User: The target is an SMI1/KNR4 family protein from Prevotellaceae.

Target sequence: MKSNIRKQLSITSPKQSRRLLEVGYTIDTADMVWIKHQYCVSSVLQEKENAENYPTDSYDILPAWSLLRLYQMLPPHLNLLVNEDADEWNLWELKIDKDKGITYVDSDGNYAYIEESYSLVPIDNLVNAFIWLAENDWMYAVDEEFDSLPEMMK

Starting binder sequence: SMTLEELKEVIEMLQNDSEFYGEKLKEKIKNGEFDEEIYQKYIHADQKLSEYLFKFDFKKKKENQ

Backbone model:
Amino acid sequence: MKSNIRKQLSITSPKQSRRLLEVGYTIDTADMVWIKHQYCVSSVLQEKENAENYPTDSYDILPAWSLLRLYQMLPPHLNLLVNEDADEWNLWELKIDKDKGITYVDSDGNYAYIEESYSLVPIDNLVNAFIWLAENDWMYAVDEEFDSLPEMMK
Amino acid sequence: SMTLEELKEVIEMLQNDSEFYGEKLKEKIKNGEFDEEIYQKYIHADQKLSEYLFKFDFKKKKENQ
């Protein structure tokens, strides 16, 4: 029992998946699922396409996002309207930093987002970034980035 | 392949196994002990139970179509 080491540190844990659901993400952007029969204690990780094989009256199906899926969903930049009358916009660009994790930074080096609780496990930093994006009304940018992916990648 | 009744019998056995090892593990935890061997037997029973429950549910769903 080495519960601190998941077999695959590159998939959202059930707790992380529930947090993402709480802030508004849905199974539509997930690539994996956690499957648990109501009479069992263990969850099994499956590709999302396999979820239809499990009756929902007997199984708990919880969306999960892989590291790759979360990376693919990251908006490359965020545009904030700062002066509507002048049509003025601030641009924050995605910068992934080994020492800081996921950041959104303007041209002057000011952070719109920087991880407060940096983790050595990259998926933790990604999950925190997606929670921030949802809580700060950037969900539409995530949806647009996901929609821009080639169909074969969805 | 197994009938629904045969699957039900295996599921009942695995439920009993899962309950047996789960209770033994709980007793050990109450005594401040973690027994890895009992834990592995508990998880094994639970995983087999999950497999057979899926087989049962899938077969039952097909027969009700």

All structures and binding outcomes here are a model's predictions, not measurements.

What happens in the first step, with the binder swaps Y42L, L53F and D57E?

Advisor: They are predicted to impair binding severely. In the starting binder, Tyr42 rests against target Val41, Leu53 meets target His37, and Asp57 hydrogen-bonds to target Tyr59. The variant cannot be placed reliably, so its contacts do not reveal which swap is responsible. The starting design remains the parent sequence, on which the next step builds.

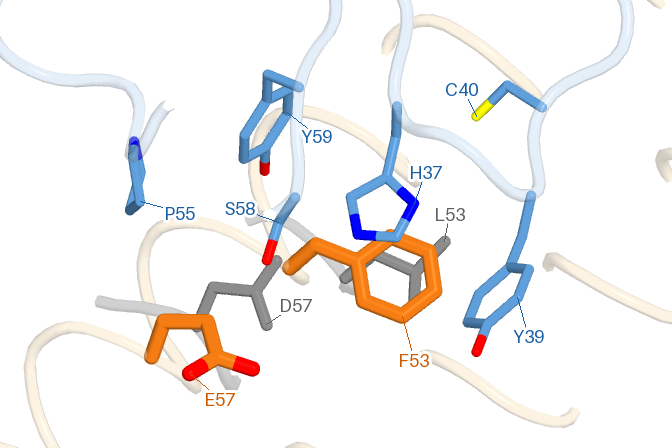
L53F and D57E near target His37 and Tyr59, with old side chains gray, new ones orange and target residues blue. Only one of the repeated predictions is pictured each time, with dashes for its possible hydrogen bonds; the text goes by what most predictions agree on, which may be fewer bonds.

User: What about L53F with F58Y?

Advisor: This pair is predicted to improve binding. Where binder Leu53 reaches only target His37, Phe53 also meets Tyr39 and Cys40, and its backbone hydrogen-bonds to target Tyr59. Binder Phe58 has no steady partner, while Tyr58 grazes target Asn53. The broad ring at 53 plausibly covers this partly aromatic patch better, though neither swap is tested alone. Both enter the parent sequence.

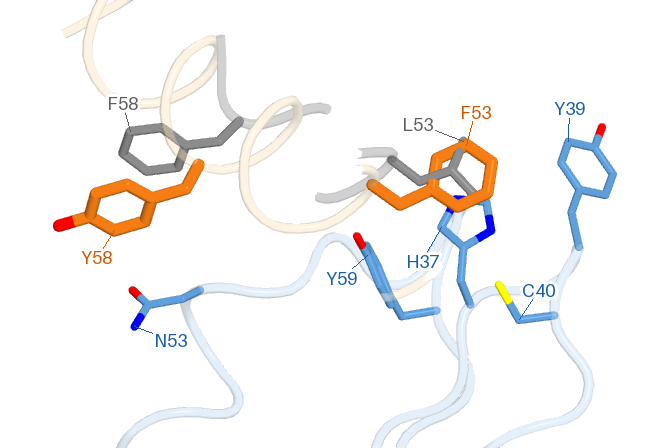
L53F and F58Y with target His37, Tyr39, Cys40, Asn53 and Tyr59.

User: How do Y42S, D46E and F54A fare?

Advisor: The variant is far less likely to bind, by the model, and is dropped. Binder Asp46 hydrogen-bonds to the backbone of target Val41 and Ser42, and to the Ser42 side chain. Glutamate may overreach that loop, while the other swaps remove rings that meet target Val41, Asn53 and Tyr54. No dependable pose confirms either explanation.

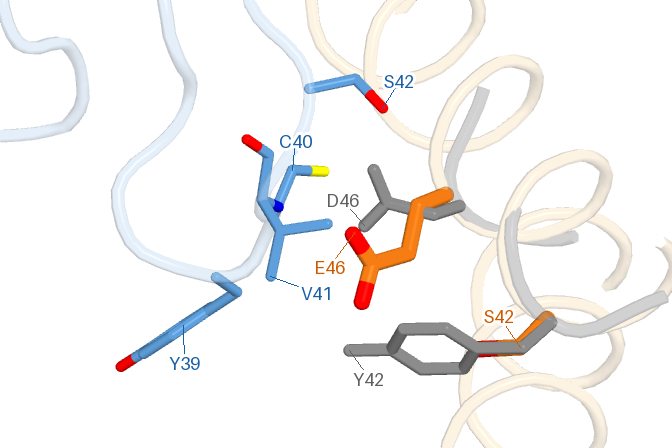
D46E and Y42S laid onto the earlier pose, beside target Cys40, Val41 and Ser42.

User: And F53I, F54S and K61A?

Advisor: Together they are predicted to improve binding greatly, and this becomes the parent sequence. Binder Ile53 keeps only target His37, Ser54 keeps only target Tyr54, and both positions lose their backbone hydrogen bonds to target Tyr59. Binder Ala61 sits against target Asn53, replacing the lysine's hydrogen bond to the backbone of target Glu52.

Elsewhere, binder Tyr42 largely leaves target Val41, but binder Ser50 now nestles against target Cys40 and Ser42 and hydrogen-bonds to the latter's backbone. Smaller side chains may let the binder's second helix settle closer to that loop.

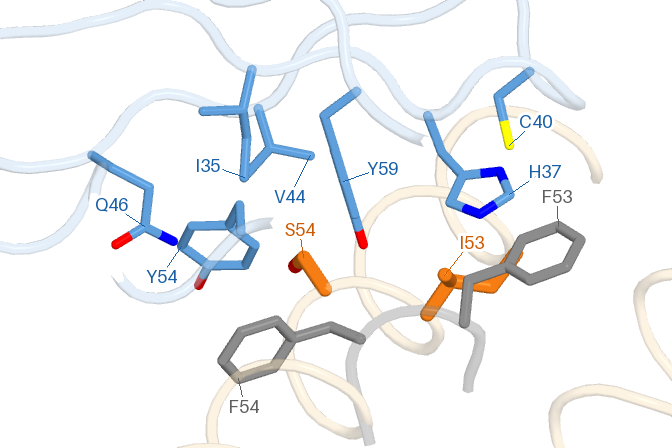
F54S and F53I among target residues including His37, Cys40, Tyr54 and Tyr59.

User: What comes of D46N, S54K and A61K?

Advisor: They are predicted to be very harmful, so the parent sequence stays. Asparagine at 46 removes a negative charge well suited to the target loop's backbone NH groups. The lysines put long, positive chains where small residues meet target Tyr54 and Asn53. Any of these could explain why the model finds no convincing fit.

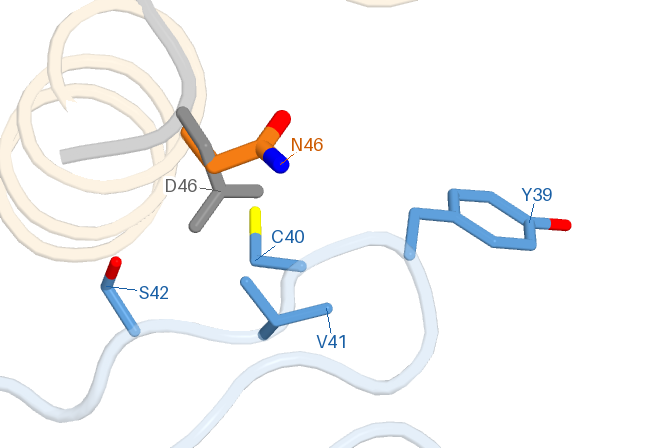
D46N overlaid on the earlier pose, with target Tyr39, Cys40, Val41 and Ser42.

User: What does the step with D46E, S50D and Y58A do?

Advisor: It is predicted to impair binding heavily and is discarded. Binder Asp46 and Ser50 both hydrogen-bond to target Ser42, so the swaps may crowd two carboxylates against one loop. Binder Ala58 also lacks the ring that now lies against target Asn50, Asn53 and Tyr54. The variant's own contacts are uncertain.

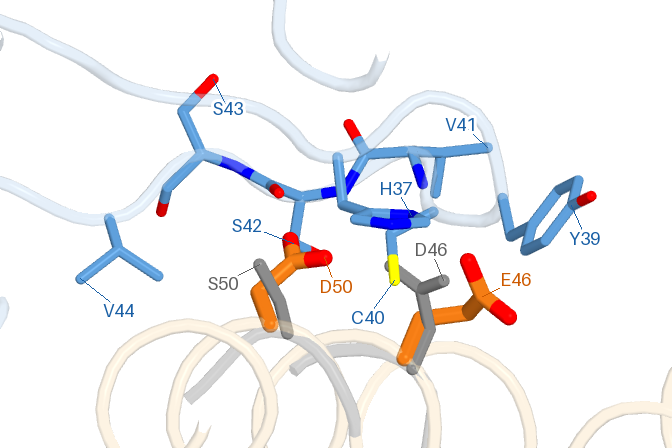
D46E and S50D laid onto the earlier pose, along target Tyr39 through Val44.

User: How about Q47S and S50Y?

Advisor: By the model, binding becomes much less likely, and neither is kept. Binder Gln47 only brushes target Met1 and Ser42, whereas binder Ser50 is tucked against target Cys40 and Ser42. A tyrosine probably needs more room than that spot offers, although there is no trustworthy pose to check.

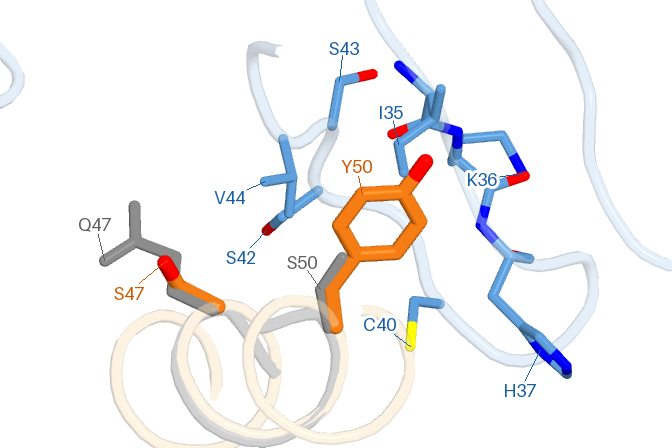
S50Y and Q47S superimposed on the earlier pose, near target Cys40, Ser42 and Val44.

User: What follows from I43Q, S54P and D57I?

Advisor: These swaps are predicted to be strongly harmful and are left behind. Isoleucine cannot reproduce the side-chain hydrogen bond from binder Asp57 to target Tyr59, and proline at 54 may distort the helix facing target Tyr54. Binder Ile43 has only glancing contact with target Val41 and Ser42 to lose. No clear arrangement emerges.

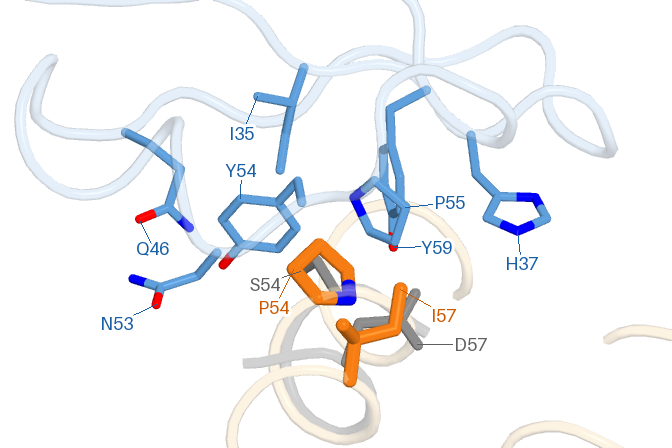
D57I and S54P laid onto the earlier pose, near target Tyr54, Pro55 and Tyr59.

User: And Y42F, I43M and S54R?

Advisor: The trio is predicted to impair binding sharply, leaving the parent sequence in place. Binder Tyr42 and Ile43 just skim the target around Val41, and their replacements are chemically similar. Arginine in place of the small binder Ser54, beside target Tyr54, is the more drastic change, but without a settled pose it is only a suspect.

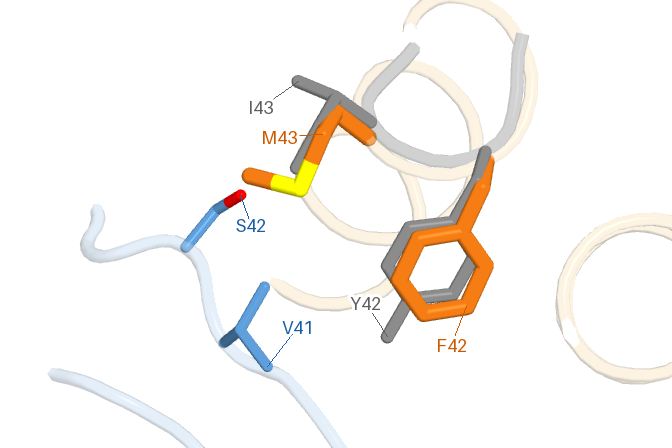
I43M and Y42F overlaid on the earlier pose, beside target Val41 and Ser42.

User: What is the result of Y42H, E51R and D57N?

Advisor: This design is much less likely to bind, by the model, and is set aside. Binder Asp57 touches target Tyr54 and hydrogen-bonds to Tyr59, and neutral asparagine may accept that bond less well. Binder Tyr42 grazes target Val41, and binder Glu51 grazes target Asn4 and Val44, though reversing a charge could still matter. The new contacts are unresolved.

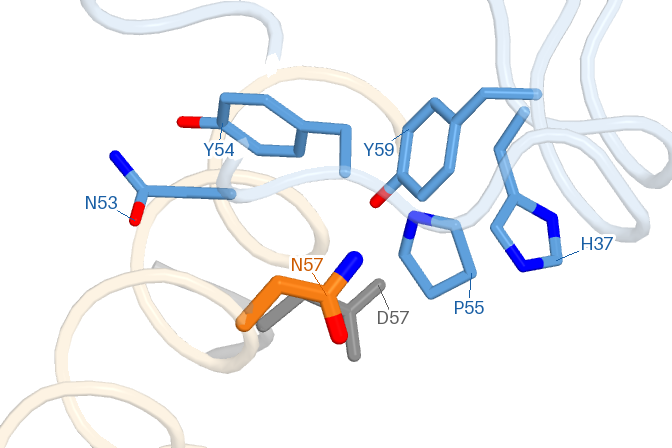
D57N laid onto the earlier pose, with target Tyr54, Pro55 and Tyr59.

User: How does the binder respond to I43R, L49I and D57T?

Advisor: The step is predicted to be very harmful, and nothing carries forward. Threonine removes the carboxylate that bonds to target Tyr59, isoleucine reshapes the side chain meeting target Cys40, and arginine adds charge near target Val41. Threonine and isoleucine also branch close to the backbone, which might strain the helix. The model cannot place this variant with confidence.

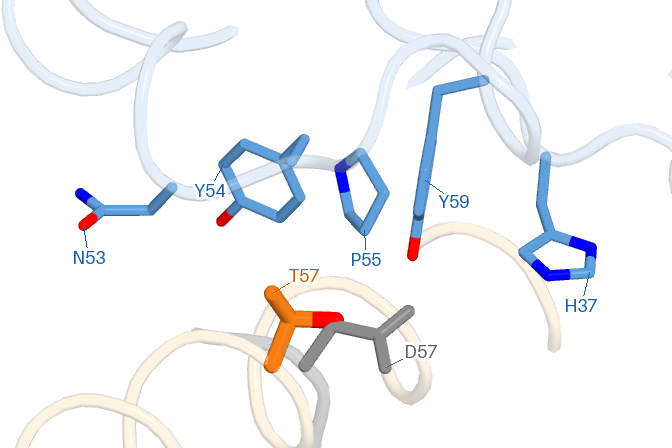
D57T superimposed on the earlier pose, near target His37, Tyr54 and Tyr59.

User: What about H44L, D46M and A61S?

Advisor: They are predicted to impair binding greatly and are not adopted. Binder His44 has no steady target partner, and Ser61 adds only a hydroxyl beside target Asn53. Methionine, however, cannot replace binder Asp46's hydrogen bonds to target Val41 and Ser42, which seems the likeliest reason no reliable complex appears.

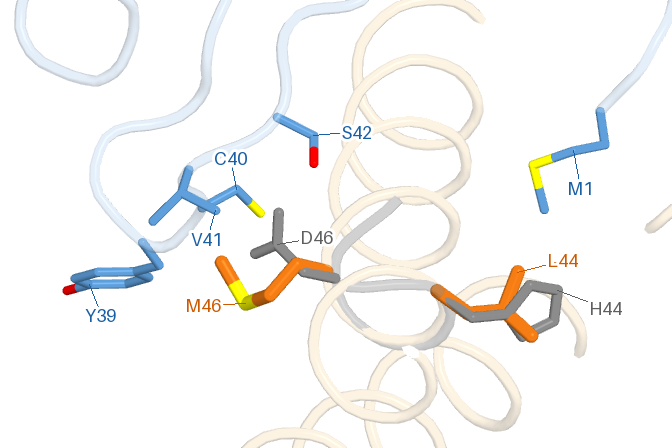
D46M and H44L laid onto the earlier pose, with target Met1, Val41 and Ser42.

User: And D46N, Q47L and A61I?

Advisor: By the model, this variant is far less likely to bind, so the parent sequence holds. The binder again loses its charge at 46, while leucine replaces a polar residue near target Ser42 and isoleucine adds bulk by target Asn53. Its placement is uncertain, but a second loss involving D46N suggests that aspartate's shape alone is insufficient.

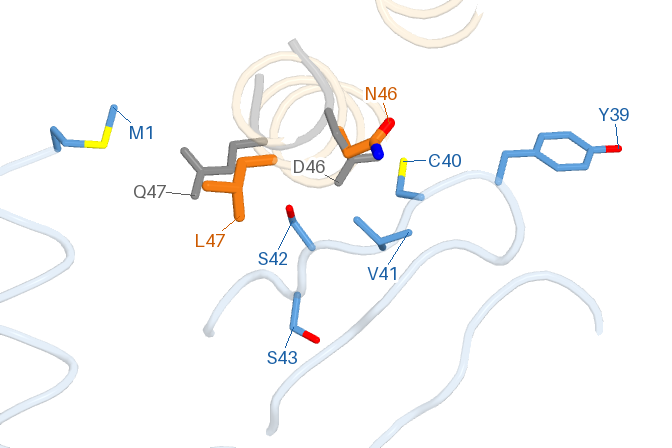
D46N and Q47L overlaid on the earlier pose, near target Met1, Val41 and Ser42.

User: What do D57Y, A61G and K62R bring?

Advisor: They are predicted to be highly harmful and are dropped. Tyrosine puts a large neutral ring where binder Asp57 bonds to target Tyr59. Glycine removes the methyl group touching target Asn53 and may loosen the helix, while binder Lys62 has only a faint contact with that same residue. The resulting pose is too doubtful to separate these effects.

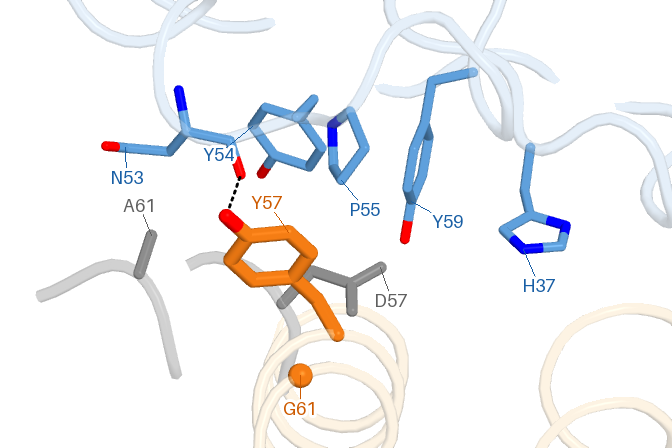
D57Y and A61G with target Asn53, Tyr54, Pro55 and Tyr59.

User: How do I43V, Y58F and K62A turn out?

Advisor: This step is predicted to impair binding severely and is not kept. Binder Ile43 and Lys62 touch the target only lightly. Binder Tyr58 lies against target Asn50, Asn53 and Tyr54, but phenylalanine retains its ring. The old contacts do not explain so large a loss, and no credible new ones are available.

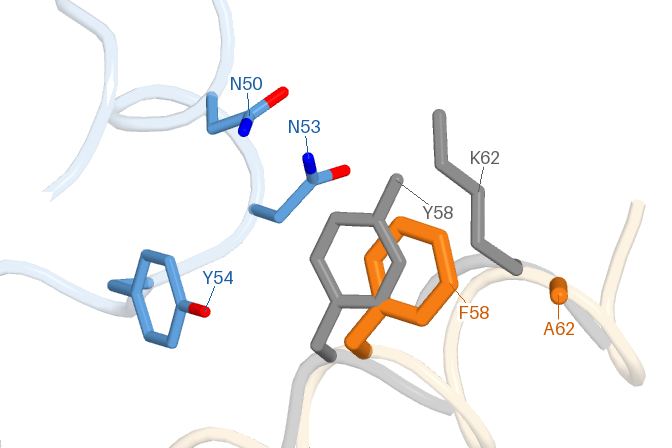
Y58F and K62A laid onto the earlier pose, beside target Asn50, Asn53 and Tyr54.

User: What happens with D46L and S50I?

Advisor: The pair is predicted to be very harmful, and the parent sequence is unchanged. Both swaps replace small polar groups that hydrogen-bond to the target's Ser42 loop with hydrocarbon. That would likely leave the loop's backbone without partners, consistent with the lack of a well-defined pose.

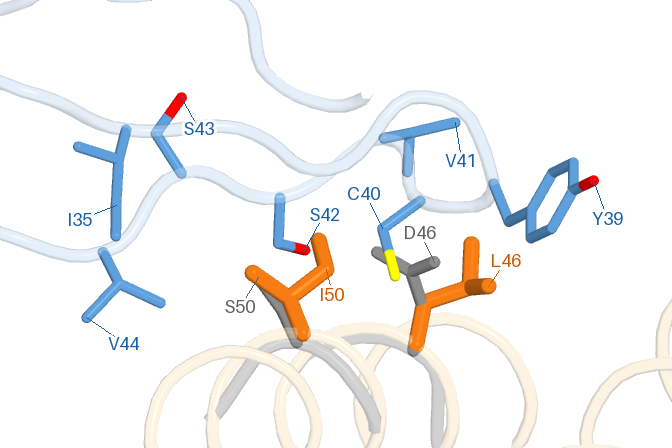
D46L and S50I superimposed on the earlier pose, near target Cys40, Val41 and Ser42.

User: And I53F, S54V and D57E?

Advisor: These are predicted to be helpful, and all three enter the parent sequence. Binder Phe53 extends beyond target His37 to Tyr39, Cys40 and Tyr59, regaining the backbone hydrogen bond to Tyr59. Binder Val54 keeps target Tyr54 and adds Ile35, Val44 and Gln46. Binder Glu57 retains target Tyr54 and the bond to Tyr59 while also reaching Pro55.

Broader nonpolar contact may outweigh binder Tyr58's loss of target Asn50, Asn53 and Tyr54. Phe53 and Glu57 also appear in the first step's unfavorable variant, so their value seems to depend on the accompanying residues.

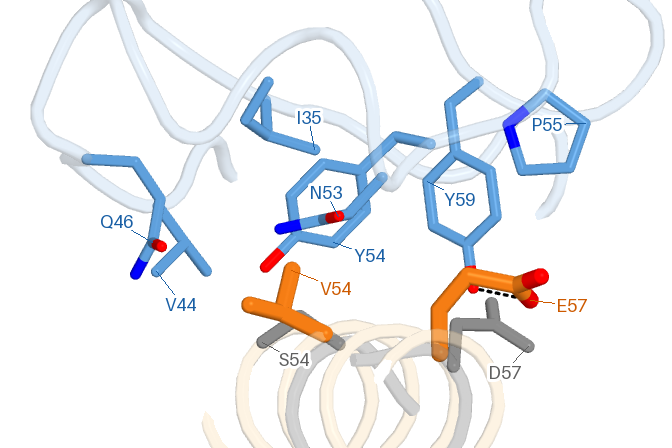
D57E and S54V with target Ile35, Val44, Gln46, Tyr54, Pro55 and Tyr59.

User: Which design is best overall?

Advisor: The one just described, which is far more likely to bind than the starting design, by the model. It has a confidently predicted interface and carries L53F, F54V, D57E, F58Y and K61A.

Final sequence: SMTLEELKEVIEMLQNDSEFYGEKLKEKIKNGEFDEEIYQKYIHADQKLSEYFVKFEYKKAKENQ

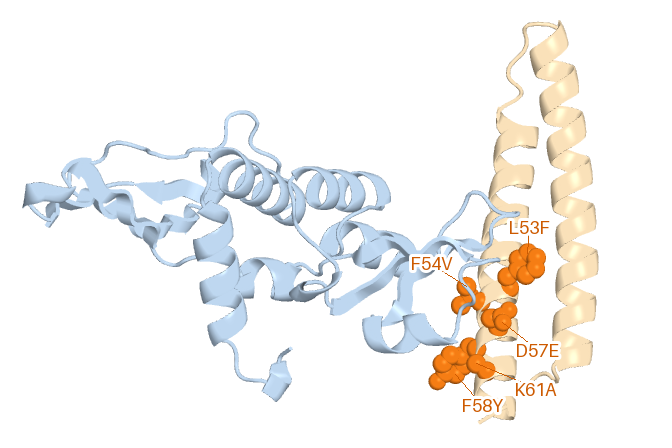
The final complex, with the target pale blue, the binder pale orange and side chains that differ from the start as orange spheres.

User: What does this target want from a binder?

Advisor: The predictions favor one helix carrying the interface. At one end, binder Asp46 and Ser50 offer short polar side chains to the target's Cys40 to Ser42 loop, with binder Leu49 alongside. In the middle, position 53 suits a hydrophobic residue against target His37, with phenylalanine reaching furthest. Position 54 suits a compact one, with valine bridging to target Ile35 and Val44. Farther along, aspartate or glutamate at 57 bonds to target Tyr59, and alanine at 61 fits against target Asn53.

The predictions disfavor replacing binder Asp46, enlarging Ser50, removing the acid at 57, or putting proline or a long positive side chain at 54. Every step combines swaps, so these preferences are inferences from recurring patterns.